The target was an AlpA family phage regulatory protein from Enterobacterales.

Target sequence: MKSQTFTFPTNGNARAKQVAHYLGVHISTVWRYAKRPDFPKPHQLTDGVTVFDAAAIRQWNKQKTGGENA

Starting minibinder sequence: SKVDEKKVLDAVDELAGAKIVALKIFDVLSKYLPPPLVDLVLEDLGKEDLMLDDVKNPKKRKRFKRIIRRAVKRYRKENGQ

A model of the two together, with the target as the first chain:
């Protein structure tokens, strides 16, 4: 049985690399998006580990799909 | 396309103790390097299994800076700068 094994968390923490895979963009694009006021802001889980809220990323992506600027 | 390698390398050392260092380092890369070079740096870091946060670790920071120097040198050679 074949299935796609990548699963972006429904909630909890996601690293920038996971976010990039989920959105289908280069990791640099994730950091460019992170500077935008409409994109979920990352936070430190612990010193040296920056994470995004996975649920917030999913929500942003849904809103982006429905109203993304050209 | 402007490349200010010294500003990038100095900022890496200065920002190592900052909170949310990944965003600050990306901002510095974007400010002083052209976008294709920023992408190359992040790709090369990924190949070495390094993240932007890794500048907080002194040993990884040295490797981080070496990757930046190498990417800049290759970019300048290819673009005649």
């Amino acid at each position: 049985m074949k299935s796609q094994t990548f699963t972006f968390p429904t909630n909890g923490n996601a690293r920038a690399k996971q976010v990039a895979h989920y959105l289908g963009v280069h990791i640099s694009t994730v950091w460019r998006y992170a500077k935008r006021p409409d994109f979920p802001k990352p936070h430190q889980l612990t010193d040296g580990v920056t994470v995004f809220d996975a649920a917030a990323i999913r929500q942003w992506n849904k809103q982006k799909t429905g109203g993304e600027n050209a | 396309s402007k490349v200010d390698e010294k500003k990038v390398l100095d900022a890496v050392d200065e920002l190592a103790g900052a909170k949310i260092v990944a965003l600050k380092i990306f901002d510095v890369l974007s400010k002083y390097l052209p976008p294709p070079l920023v992408d190359l740096v992040l790709e090369d870091l990924g190949k070495e299994d390094l993240m932007l946060d890794d500048v907080k670790n002194p040993k990884k920071r040295k490797r981080f800076k070496r990757i930046i120097r190498r990417a800049v040198k290759r970019y300048r050679k290819e673009n005649g700068q």

All structures and effects on binding here were computed rather than measured, with each outcome reflecting how a prediction judged the interface.

The first mutant carried F26I, in the binder's helix 2, where F26 lay against target S28, W31, R32 and K35. After this edit, the binder showed a predicted loss in affinity relative to the starting design, which remained the running best. I26 could not be placed reliably; its smaller, branched side chain probably covered this surface less well than a flat ring.

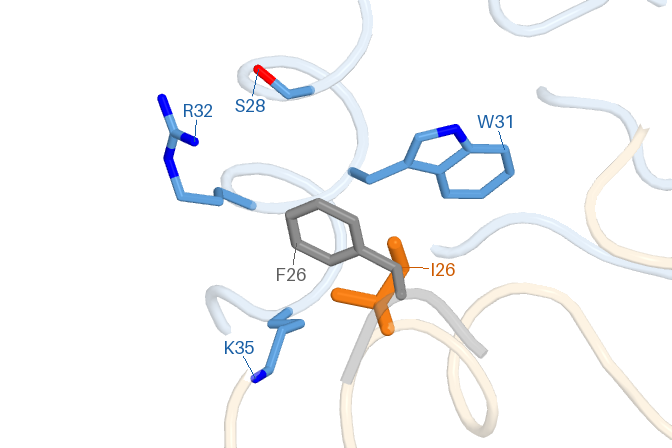
F26I beside target S28, W31, R32 and K35, with the old side chain gray, the new one orange and target residues blue. In every panel, a dashed line is a polar contact in that particular model; a bond that most other predictions lack is treated as absent in the text.

M51E changed a binder loop residue that only grazed target R15. This mutant gained predicted affinity and became the running best. E51 formed a salt bridge with R15, so the gain likely came from putting a negative charge beside the positive arginine.

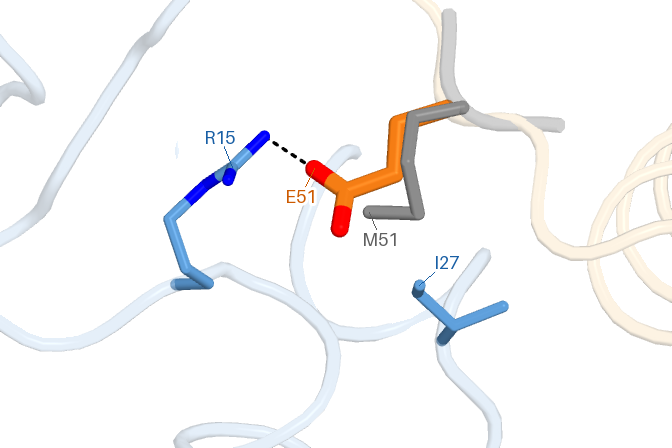
M51E with target R15 and I27.

L23R+D49Y altered the binder's L23 in helix 2, which rested on target W31 and P42, and its loop residue D49, which brushed target K17. Predicted binding dropped sharply. No dependable bound arrangement emerged. Putting a charge into a hydrophobic contact may have been costly, but neither edit was tested alone.

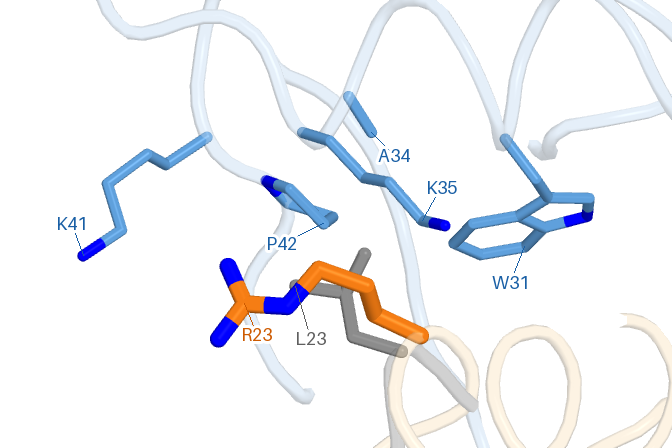
L23R with target W31, A34, K35, K41 and P42.

D39P fell in the binder's helix 3, where D39 touched target H26, hydrogen-bonded to S28 and formed a salt bridge with R32. Set against the running best, the mutant was a weaker predicted binder. P39 kept only the H26 contact, and binder I20 lost a backbone hydrogen bond to target Q44. Proline's inability to replace the polar bonds probably contributed.

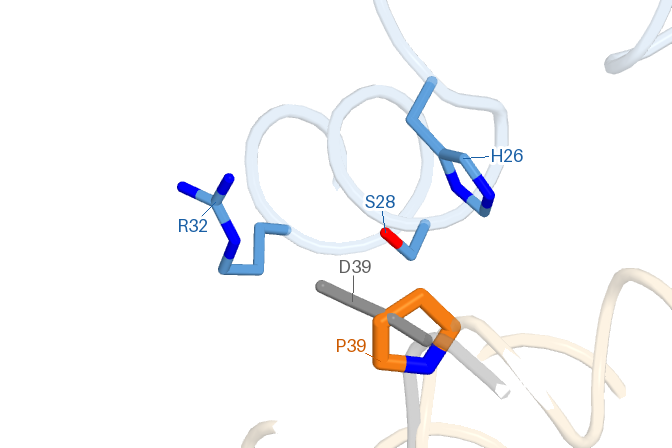
D39P with target H26, S28 and R32.

L42Q+E43D also lay in helix 3, where binder L42 leaned on target S28, and binder E43 touched and hydrogen-bonded to target H26. Computed affinity increased, and both edits joined M51E in the running best. Q42 lay against target I27, while D43 preserved the H26 interactions. A polar amide and a shorter acid may have fitted this patch better, though their contributions could not be separated.

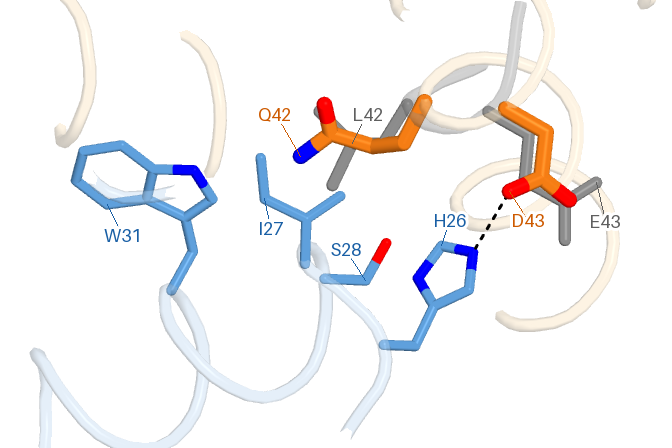
L42Q+E43D with target H26, I27, S28 and W31.

D39G+E51K changed the binder's D39, which engaged target H26, S28 and R32, and its E51, which paired with target R15. After these edits, the binder showed a large predicted loss in affinity. Its position on the target became uncertain, plausibly because glycine removed one acidic side chain while lysine reversed the charge of another.

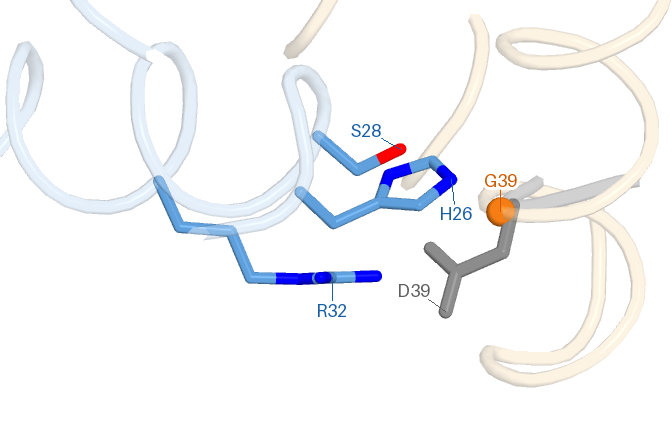
D39G, overlaid on the earlier design's pose, with target H26, S28 and R32.

F26Y added a hydroxyl to the binder ring that, in the running best, contacted target S28, W31 and R32. The mutant lost predicted affinity. Y26 met target W31, R32 and K35, and binder D39 lost its salt bridge to R32. Accommodating the hydroxyl may have disturbed that neighbouring pair.

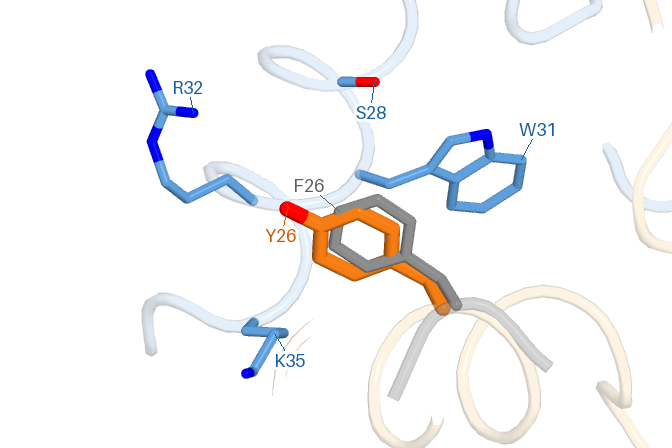
F26Y with target S28, W31, R32 and K35.

F26Q replaced the same ring, against target S28, W31 and R32, with a flexible amide. Modelled binding fell steeply. Q26 retained only the W31 contact, suggesting that a slim polar side chain could not span the surface that phenylalanine had covered.

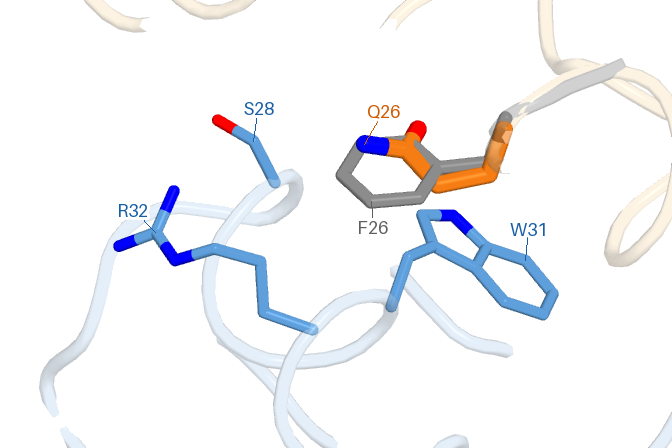
F26Q with target S28, W31 and R32.

F26V put a short hydrophobic side chain in place of that ring. Compared with the running best, this mutant was predicted to be a much weaker binder. Its contacts could not be assigned with confidence, but as with isoleucine, hydrophobicity alone seemed no substitute for the ring's shape and reach.

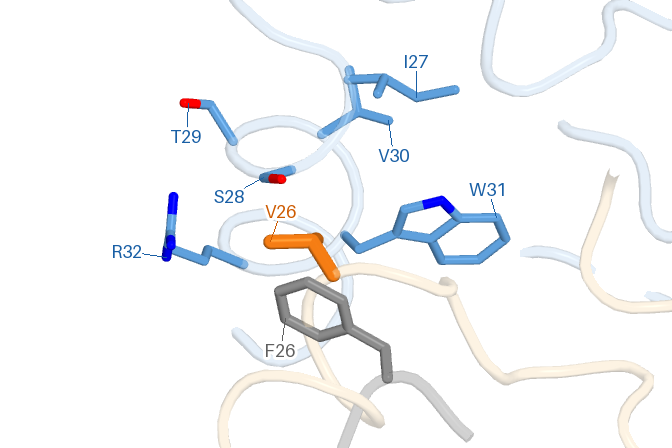
F26V, overlaid on the earlier pose, with target residues I27 through R32.

I20M changed a binder loop residue that only skimmed target Q44. Predicted affinity increased greatly, and the edit was carried forward with L42Q+E43D+M51E. M20 lay along target P42, H43 and Q44 and made a backbone hydrogen bond to Q44. The longer, unbranched methionine probably reached along the target strand and helped steady the loop there.

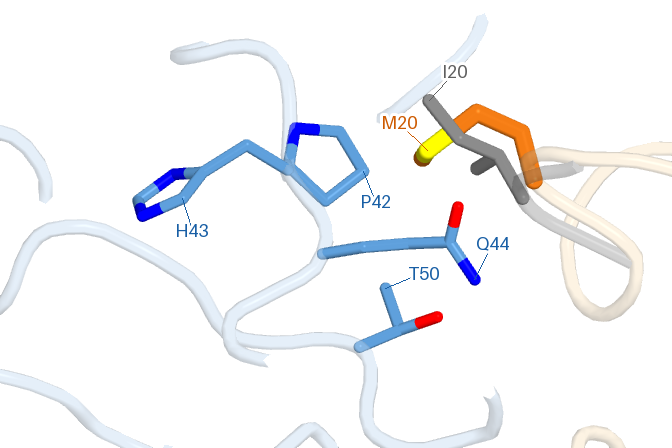
I20M with target P42, H43, Q44 and T50.

E51D shortened the binder acid paired with target R15. After the edit, the binder showed roughly the same predicted affinity as the running best, which kept E51. D51 still formed the salt bridge, suggesting that charge mattered more than length here.

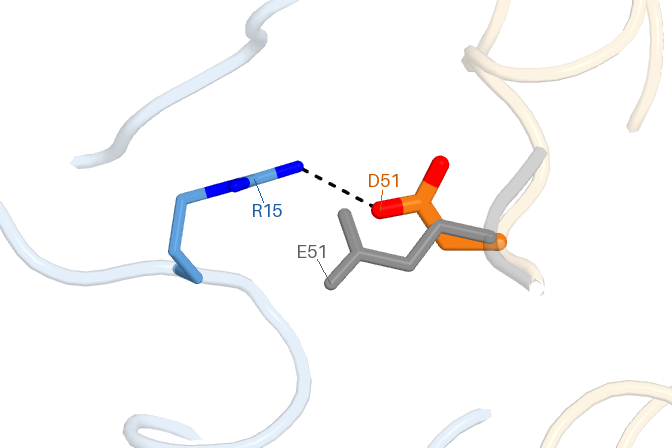
E51D with target R15.

A22L+D39I altered binder A22, in helix 2 against target W31, and binder D39, the partner of target H26, S28 and R32. The mutant lost much of its predicted affinity. The prediction settled on no reliable complex. Leucine may have crowded W31, and isoleucine could not supply aspartate's polar bonds, but either edit could have dominated.

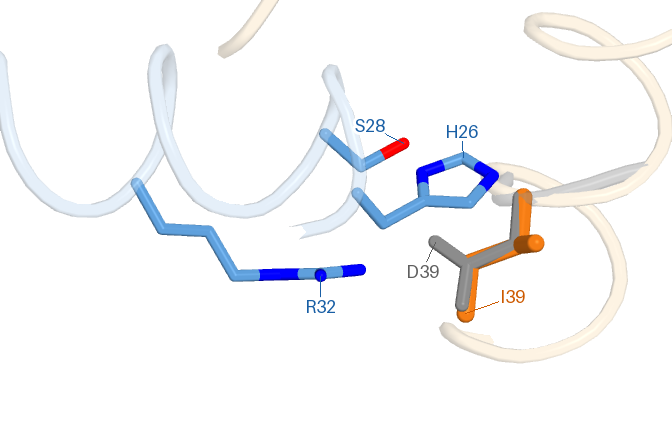
D39I, overlaid on the earlier pose, with target H26, S28 and R32.

E51K, this time alone, reversed the binder charge facing target R15. Predicted binding dropped sharply. No trustworthy contacts could be read, but lysine likely turned attraction to the arginine into repulsion. In this background, the reversal was damaging even with binder D39 intact.

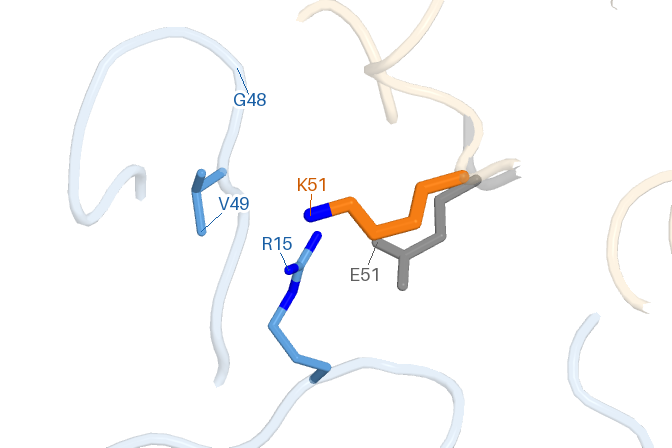
E51K, overlaid on the earlier pose, with target R15, G48 and V49.

E51F exchanged the same partner of target R15 for an uncharged ring. Set against the running best, it was a far weaker predicted binder. F51 touched R15 without a salt bridge. Nearby in helix 4, binder D53 lost contact with target G48, and binder K56 lost its contact and salt bridge with target D47. The acid may therefore have helped seat this whole stretch.

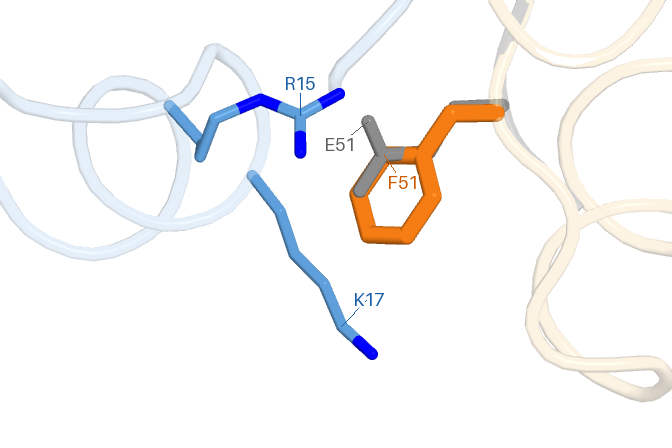
E51F with target R15 and K17.

A22M+E51R enlarged the binder alanine beside target W31 and replaced the glutamate paired with target R15. Computed affinity decreased greatly. The binder could not be positioned with confidence. Repulsion between arginines would fit the E51K result, although crowding by methionine might also have contributed.

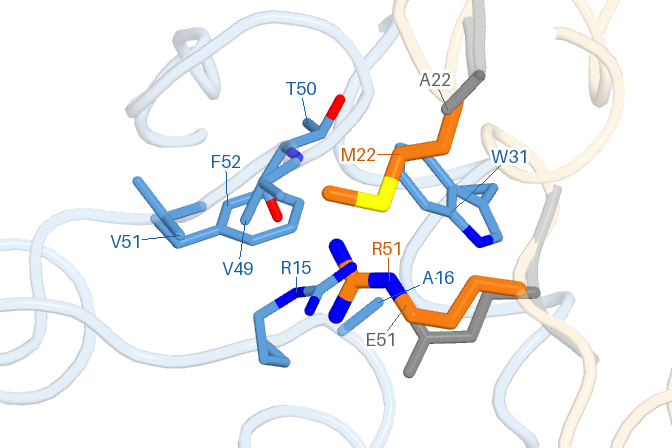
A22M+E51R, overlaid on the earlier pose, with target residues including R15, W31, V49 and T50.

M20Y+V38N changed binder M20, which lay along target P42, H43 and Q44, and binder V38 in helix 3, which grazed target S28 and R32. After these edits, the binder showed a large predicted loss in affinity. Y20 touched only Q44, without the backbone hydrogen bond, and N38 made no consistent target contact. The rigid ring perhaps followed the strand poorly, but its effect was not isolated.

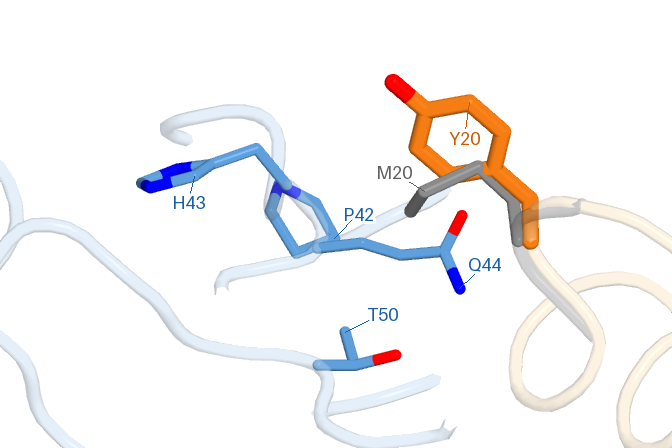
M20Y with target P42, H43, Q44 and T50.

F26Y was then tried with M20 present, again changing the binder ring against target S28, W31 and R32. The mutant lost predicted affinity relative to the running best. As before, Y26 contacted target W31, R32 and K35 while binder D39 lost its bridge to R32, supporting the idea that the hydroxyl unsettled this pair.

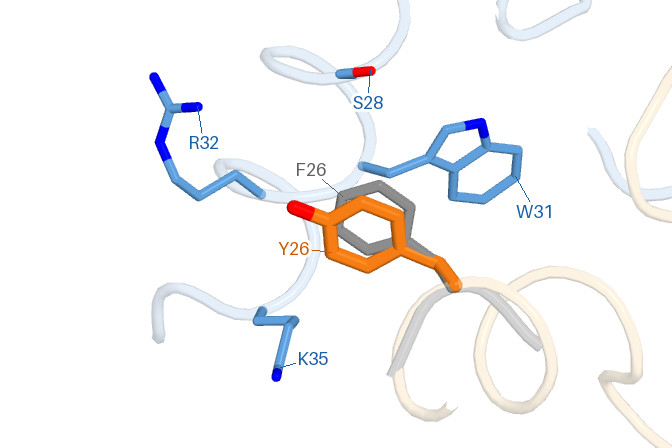
F26Y with target S28, W31, R32 and K35.

The best design overall carried I20M+L42Q+E43D+M51E. It was predicted to bind far better than the starting design, with a confidently modelled interface.

Final sequence: SKVDEKKVLDAVDELAGAKMVALKIFDVLSKYLPPPLVDLVQDDLGKEDLELDDVKNPKKRKRFKRIIRRAVKRYRKENGQ

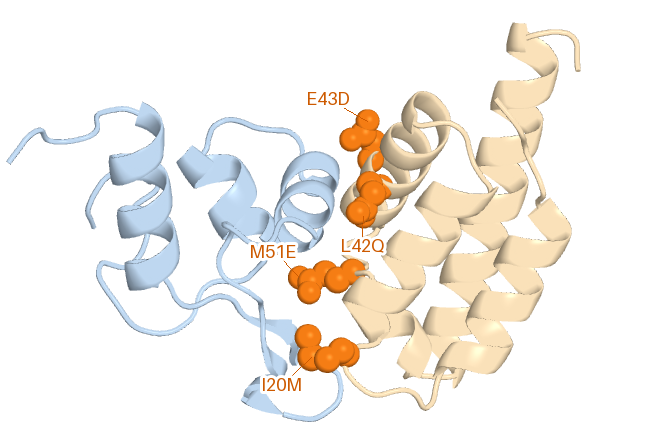
The whole final complex, with the target pale blue, the binder pale orange and side chains that differ from the start as orange spheres.

Taken together, the predictions favored a hydrophobic cluster of binder A22, L23, F26 and L52 around target W31. Phenylalanine outperformed every replacement tried at binder position 26, and flexible methionine at position 20 suited the target's P42 to Q44 stretch.

Around that cluster, they favored complementary polar groups: either acid at binder position 51 for target R15, aspartate at 39 for target S28 and R32, and the binder pair Q42 and D43 beside target I27 and H26. Binder D27, D53 and K56 formed salt bridges with target K35, R15 and D47, respectively, and D53 also hydrogen-bonded to target T50, although these binder positions, like L52, were never varied.

The predictions argued against shrinking the binder's F26 or adding a hydroxyl to it, placing a positive charge or an aromatic ring at 51, and giving up the acid at 39. Larger residues at 22, arginine at 23 and tyrosine at 20 also warranted caution, though each was seen only alongside another edit.